Redesigning a minibinder for SKA complex subunit 1

The target was SKA complex subunit 1 from birds (Neognathae).

Target sequence: MKGRLTYDQINAVVQEINKAVVGKYKIMYQPLKSMSVPARNLYHRFMEEENKDTRGVFFIVEADIKEFTQLKLDKRFHSILNILRHCQRLREVRSSKLIRYVIC

Starting binder: MSVEELERRIEEDEGFREAARNPNGALSLIIDEEVESGRYSDEEIIRMLEVILRYQSSPNIARLMREIVLEIIREERQ

This is the structural model for those sequences.
């Protein structure tokens, strides 16, 4: 039977999600003048992704997970996200263009 | 703003206290103040962070806030 999820596998994804959050917000808090061109491009994307439902909270999108981690965004990853959502470790804010994962 | 002024405002100003519960906004406040002034030691920044963390009910959020601040401090020292 494929895909029995272990506690260690879930914890590994949690650690990688936290890595993406730290990576994103570390960039958001840098002075814009000190940023490299790639960092400035990321900063502008982060600002564009902000909306009224995510102001003030920590959130990431799949692009952040791809940018800051080596996780594969496959069926197992999404199963773990569902577990984390049921455990209230994150919630989804969905729009027509983008799913935002708010860290709880 | 000083650590003492931060403590006073959070205790006395309900609107400011509510804003300080927003983890992203609260960190932005600390970090923008530190970067613009350049007058705060790492110890003072951590003291400000601990004041704000008193108002976070989520241990996961508090851990993330600490990790972000410590990483910023570490990179500034390099």
């Amino acid at each position: 039977m494929k895909g029995r999820l272990t506690y260690d596998q879930i914890n590994a994804v949690v650690q990688e999600i936290n890595k993406a959050v730290v990576g994103k917000y570390k960039i958001m808090y840098q002075p814009l003048k000190s940023m490299s061109v790639p960092a400035r491009n990321l900063y502008h994307r982060f600002m564009e992704e902000e909306n009224k439902d995510t102001r003030g909270v920590f959130f990431i999108v799949e692009a952040d997970i791809k940018e800051f981690t080596q996780l594969k965004l496959d069926k197992r990853f999404h199963s773990i996200l569902n577990i984390l959502r049921h455990c209230q470790r994150l919630r989804e804010v969905r729009s027509s263009k983008l799913i935002r994962y708010v860290i709880c | 703003m000083s650590v003492e002024e931060l403590e006073r405002r959070i205790e006395e100003d309900e609107g400011f206290r509510e804003a300080a519960r927003n983890p992203n906004g609260a960190l932005s406040l600390i970090i923008d103040e530190e970067v613009e002034s350049g007058r705060y030691s790492d110890e003072e920044i951590i003291r400000m962070l601990e004041v704000i963390l008193r108002y976070q009910s989520s241990p996961n959020i508090a851990r993330l806030m600490r990790e972000i601040v410590l990483e910023i401090i570490r990179e500034e020292r390099q």

Every structure and every change in binding described here was computed, not measured.

The first mutant swapped the binder's Asn24 to Phe and Glu75 to Tyr. Asn24 had nestled among the target's Tyr25, Gly56, Val57 and Phe58, hydrogen bonding to Tyr29 and Gly56, while Glu75 formed a salt bridge with target Lys26. The predicted call was that binding went down. Phe24 kept the packing, but those hydrogen bonds and the salt bridge vanished, which likely explained the loss. The starting design remained the incumbent.

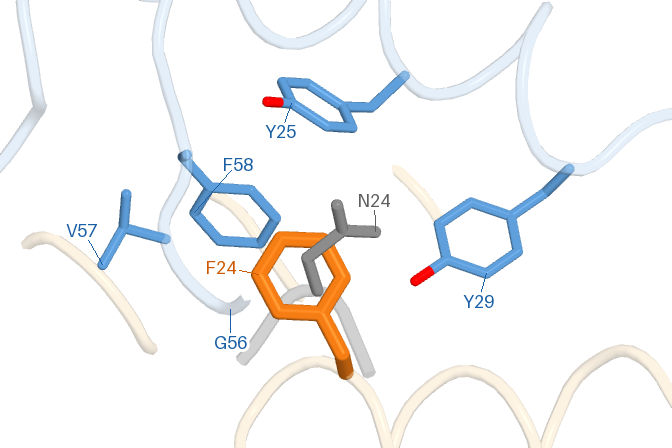
Asn24 to Phe beside target Tyr29, Gly56 and Phe58, with the old side chain gray, the new one orange and target residues blue. Each close-up shows one of several predicted models, with close polar atoms joined by dashes; a bond that most other predictions lack is treated as absent in the text.

Next came Glu67 to Arg and Glu76 to Arg. Glu67 had grazed target Val22, and Glu76 had no steady partner. Edited this way, the binder was predicted to bind more strongly, and it became the incumbent. Arg67 rested against Val22, while Arg76 brushed target Tyr29, Gln30 and Pro31. Better packing or reduced negative charge may have helped.

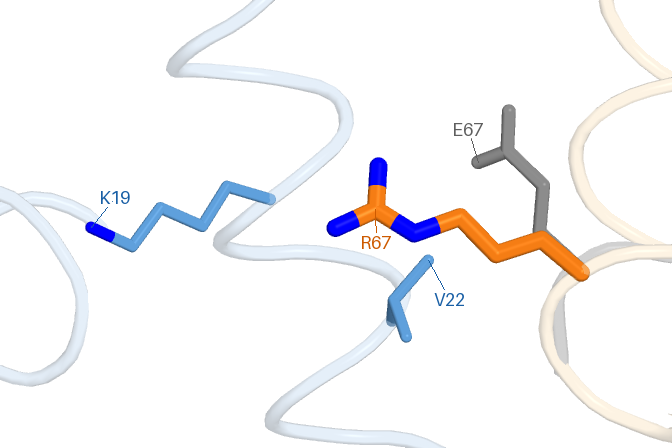
Glu67 to Arg near target Lys19 and Val22.

Ile61 to Ala and Leu64 to Ile altered two hydrophobic contacts, the first with target Ile103 and Cys104, the second with Asn18, Val21 and Phe58. The computed change in binding was negligible, so the incumbent stayed. Ala61 hardly reached the target, but Ile64 picked up Ile103, perhaps compensating.

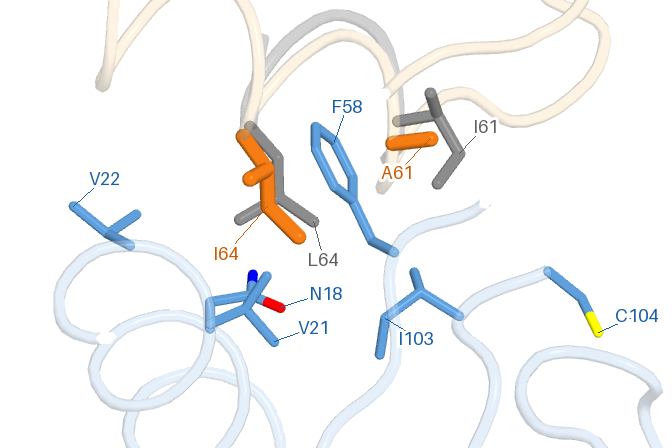
Leu64 to Ile and Ile61 to Ala near target Val21, Phe58 and Ile103.

Asn60 to Glu was paired with Arg67 to Trp. Asn60 had hydrogen bonded to target Arg89, and Arg67 lay against target Val22. In the prediction, these swaps left the binder holding far less tightly. No reliable pose emerged, so contacts could not explain why.

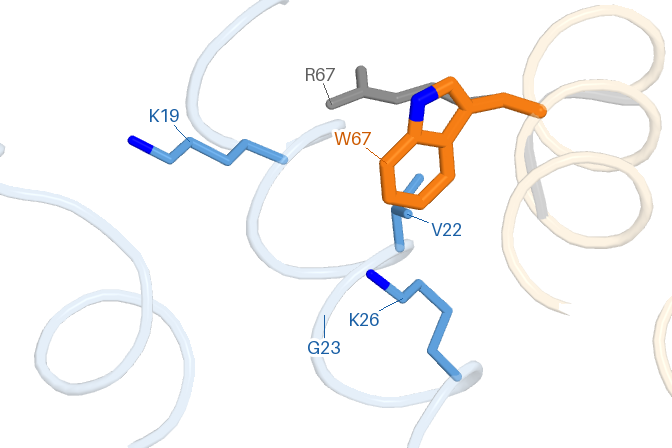
Arg67 to Trp, laid onto the earlier design's pose, near target Val22 and Lys26.

Asn24 to Phe returned, now with Ile72 to Tyr. Asn24 had bonded to target Tyr29 and Gly56, and Ile72 touched target Lys26 and Tyr29. This mutant showed a large loss in predicted affinity. Position 24 again lost its hydrogen bonds, a plausible cause, and Tyr72 touched only Tyr29.

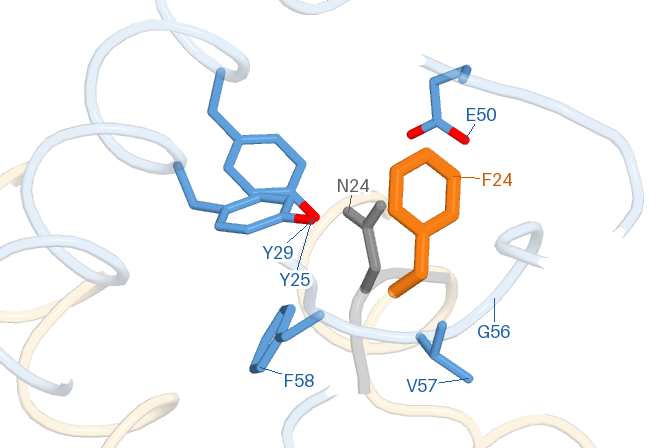
Asn24 to Phe among target Tyr25, Tyr29 and Gly56.

Ile31 to Arg and Glu71 to Lys replaced a contact with target Tyr29 and a salt bridge with target Lys26. Here the modelled call was that binding fell steeply. The pose was too uncertain to read, though placing lysine opposite Lys26 could have brought repulsion.

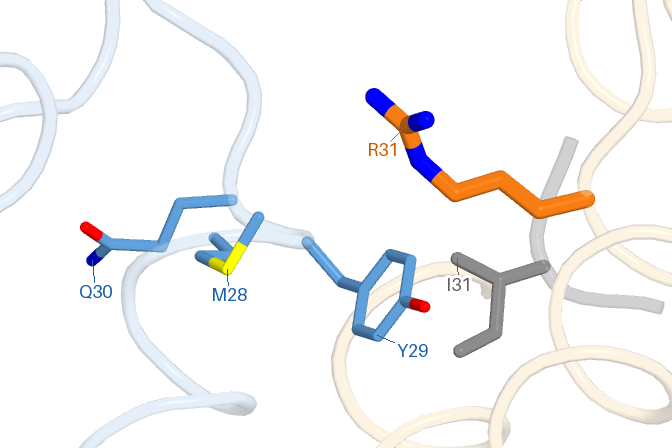
Ile31 to Arg near target Met28, Tyr29 and Gln30.

Asn24 to Thr revisited the site by target Tyr29 and Gly56, alongside Val35 to Arg, where valine had skimmed target Pro31. With these swaps the binder was expected to bind more strongly, and both were carried forward. Thr24 kept the packing and both backbone hydrogen bonds, and traded a side-chain bond to Tyr29 for one to Gly56's backbone. Arg35 had no steady contact in this model, so threonine's compact fit seemed the likelier contributor, though neither swap was tested alone.

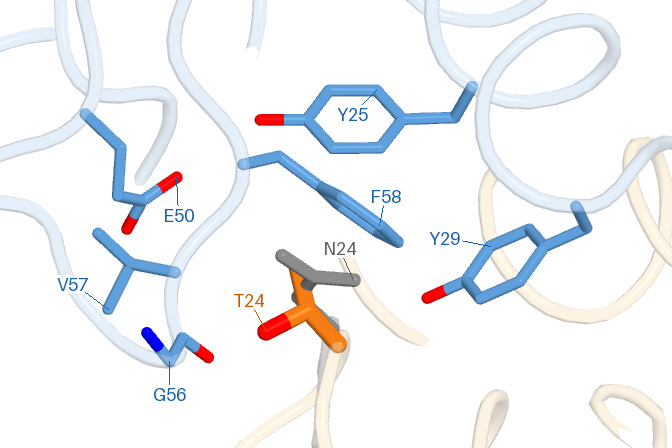
Asn24 to Thr among target Tyr29, Gly56 and Phe58.

Met65 to Ser came with Glu71 to Lys. Met65 had leaned on target Phe58, and Glu71 paired with target Lys26. The computed change in binding was a decrease. Ser65 scarcely reached the ring, and Lys71 touched target Val22 and Lys26 without a salt bridge. Either loss could have mattered.

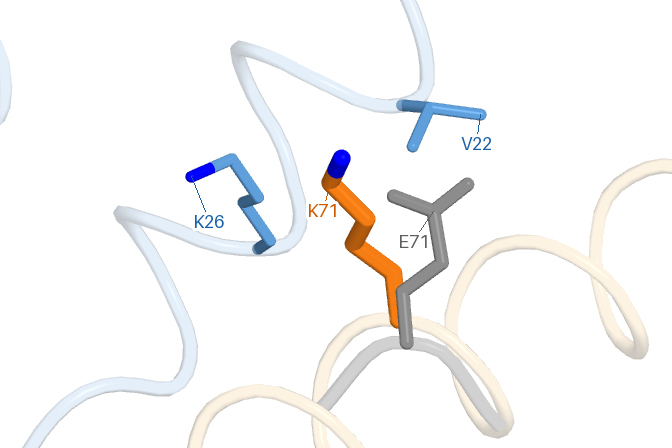
Glu71 to Lys beside target Val22 and Lys26.

Leu64 to Val and Arg67 to Glu followed. Leucine had touched target Asn18, Val21 and Phe58, and arginine Val22. The pair was predicted to leave binding about as tight, and was not kept. Val64 retained those neighbors and added target Ile103, while Glu67 still met Val22, suggesting that positive charge at 67 was not essential.

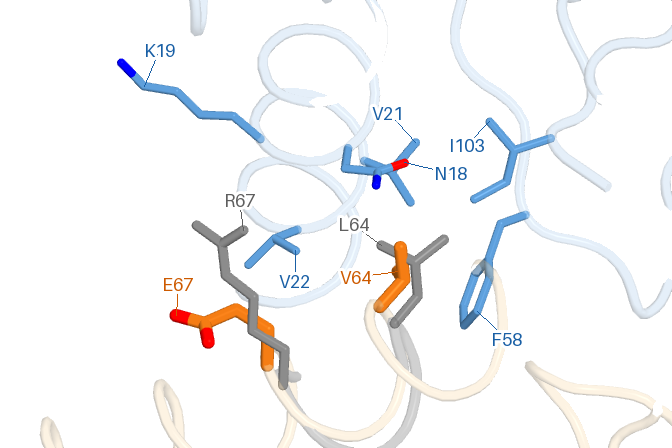
Leu64 to Val and Arg67 to Glu near target Val21, Val22 and Phe58.

Thr24 to Leu was combined with Leu64 to Met. Thr24 had bonded to target Tyr29 and Gly56, and Leu64 sat against target Asn18, Val21 and Phe58. The mutant suffered a large loss in modelled affinity. Only threonine's side-chain bond to Gly56 disappeared, so the contacts did not account for the size of the drop.

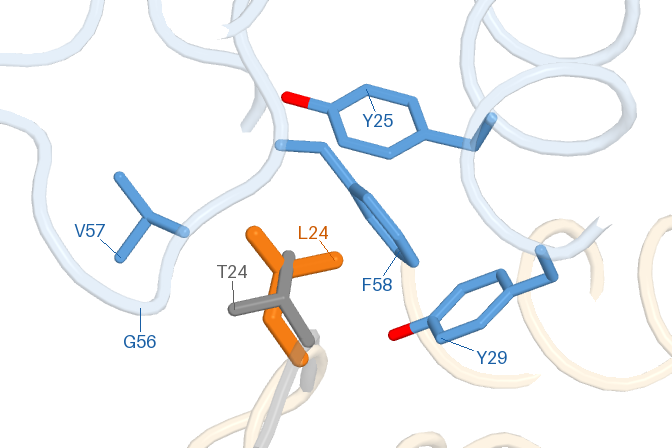
Thr24 to Leu among target Tyr29, Gly56 and Phe58.

Thr24 to Ser trimmed the side chain bonded to target Gly56, while Ile61 to Asn replaced one touching target Phe58, Ile103 and Cys104. The predicted call was roughly flat, and the incumbent stood. Ser24 hydrogen bonded to target Tyr29 and Gly56, and Asn61 to Ile103's backbone. New polar contacts may have offset lost packing.

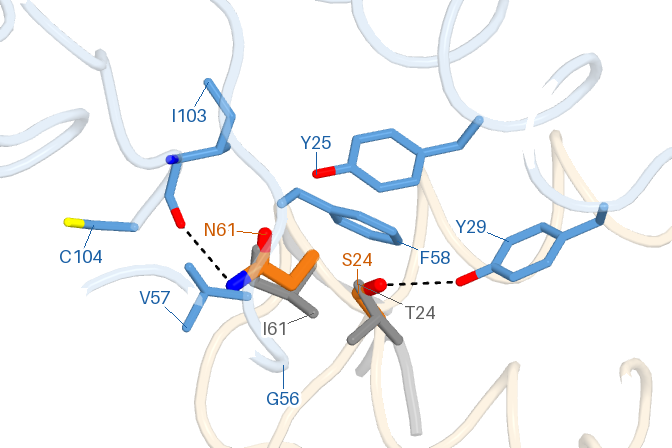
Thr24 to Ser and Ile61 to Asn with target Tyr29, Gly56 and Ile103.

Then came Leu27 to Phe and Asn60 to Asp. Leu27 had spanned target Tyr29 and Phe58, and Asn60 bonded to target Arg89 and the Cys104 backbone. So edited, the binder was expected to bind far less strongly. Asp60 gained a salt bridge to Arg89 but lost Cys104, and Phe27 lost Phe58. The new charge pair apparently could not cover those losses.

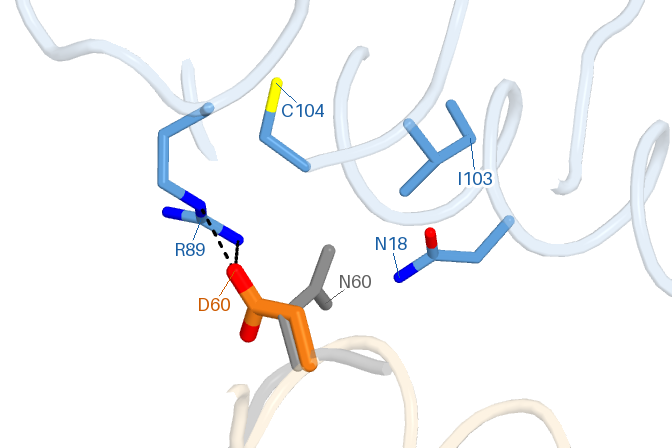
Asn60 to Asp near target Arg89 and Cys104.

Pro23 to Ser accompanied Arg76 to Ser. Pro23 had rested on target Phe58, while Arg76 had no lasting contact. Computed binding decreased. Ser23 kept Phe58 and made a backbone bond to target Gly56, but the binder's Thr24 lost its side-chain bond there, and its Ile72 left target Tyr29. Proline's rigidity may have helped position its neighbor.

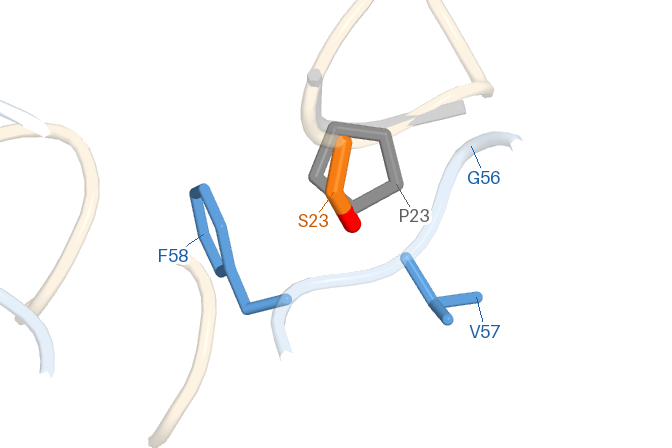
Pro23 to Ser beside target Gly56, Val57 and Phe58.

Leu27 to Phe was tried again, with Ser28 to Ala. Leu27 had touched target Tyr29 and Phe58, and Ser28 just grazed Tyr29. The prediction left this binder holding less tightly. Phe27 again missed Phe58, Ala28 had no steady partner, and binder Thr24 lost its contact with target Tyr25 and its bond to Tyr29. The bulkier ring probably fitted poorly.

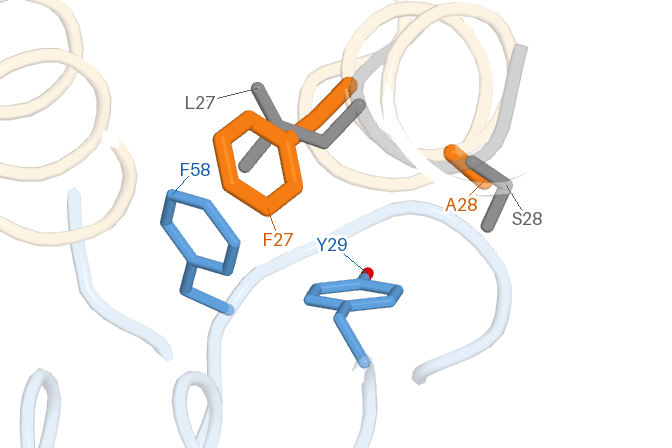
Leu27 to Phe and Ser28 to Ala beside target Tyr29 and Phe58.

Thr24 to Ile came with Ser58 to Asn. Thr24 had bonded to target Tyr29 and Gly56, and binder Ser58 brushed target Cys104. This mutant showed essentially no change in predicted affinity and was set aside. Asn58 stayed peripheral, while Ile24 kept the packing and the Tyr29 bond but lost both Gly56 bonds. Isoleucine branches near the backbone like threonine and unlike leucine, so shape may have mattered as much as hydrogen bonding.

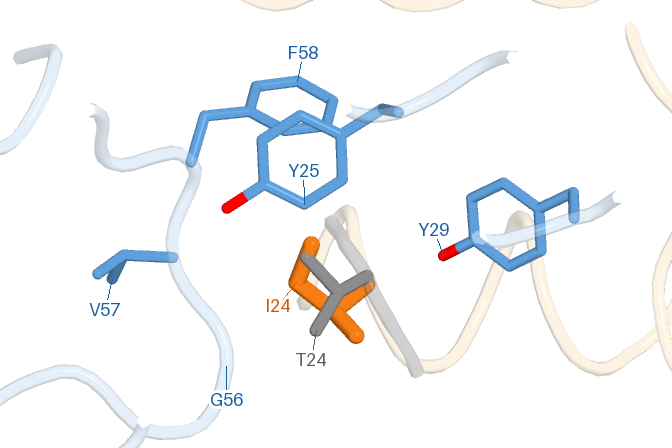
Thr24 to Ile among target Tyr29, Gly56 and Phe58.

Asn22 to Lys and Met65 to Ile changed residues lying against target Gly56 and Phe58, respectively. The computed call was that binding went up, making this the incumbent. Both kept their partners. Nearby, binder Pro23 took over the target Val57 contact from Thr24, and binder Ser28 gained a hydrogen bond to target Tyr29. A subtle reseating may have helped, but neither swap could be credited alone.

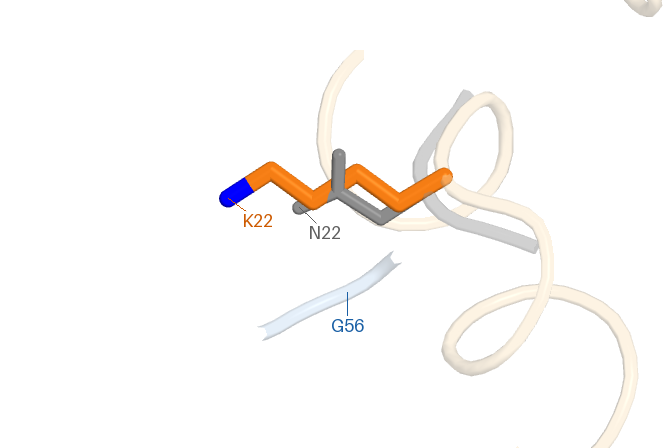
Asn22 to Lys beside target Gly56.

Thr24 to Tyr and Leu27 to Trp replaced two residues that both met target Tyr29 and Phe58. With these swaps the binder was predicted to bind far less strongly. Tyr24 made none of threonine's hydrogen bonds, Trp27 missed Phe58, and the binder's Ser28 and Arg35 lost their bonds to Tyr29. Two large rings likely crowded the site.

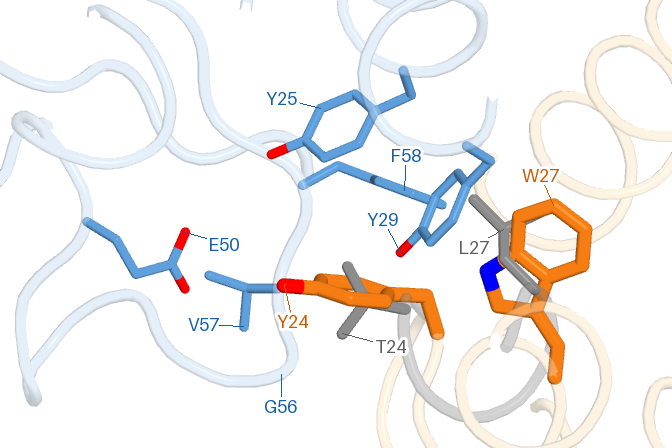
Thr24 to Tyr and Leu27 to Trp near target Tyr29, Gly56 and Phe58.

The best design overall carried Lys22, Thr24, Arg35, Ile65, Arg67 and Arg76. It was predicted to bind far better than the start, with a confidently modelled interface.

Final binder: MSVEELERRIEEDEGFREAARKPTGALSLIIDEERESGRYSDEEIIRMLEVILRYQSSPNIARLIRRIVLEIIRERRQ

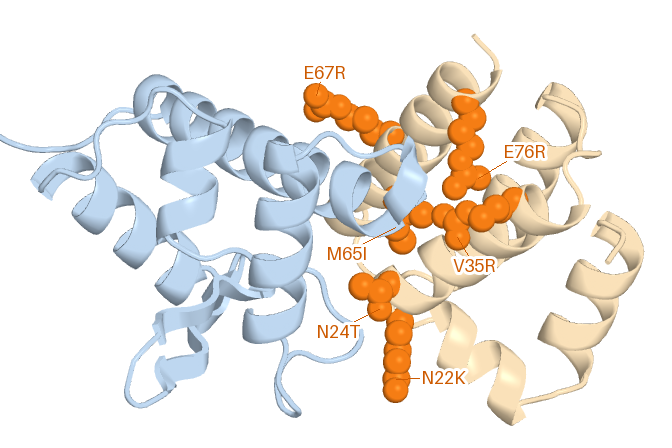
The final complex, with the target pale blue, the binder pale orange and the changed side chains as orange spheres.

The predictions favor a binder that surrounds the target's Tyr29 and Phe58 with modest, mostly aliphatic side chains: Pro23, Leu27 and Ile31 from one helix, and Ile61, Leu64, Ile65 and Ile68 from another. Binder positions 61 and 64 tolerated some variation. Position 24, against target Gly56, suits a side chain that is small or branched near the backbone, with threonine, serine and isoleucine faring similarly in the combinations tried. Around this core, the models favor hydrogen bonds from Ser28 and Arg35 to target Tyr29, and salt bridges from Glu71 and Glu75 to target Lys26.

The predictions argue against aromatic rings at binder positions 24 and 27, leucine at 24, an acid at 60 and lysine at 71. Because every swap came with a partner, these remain inferences from pairs.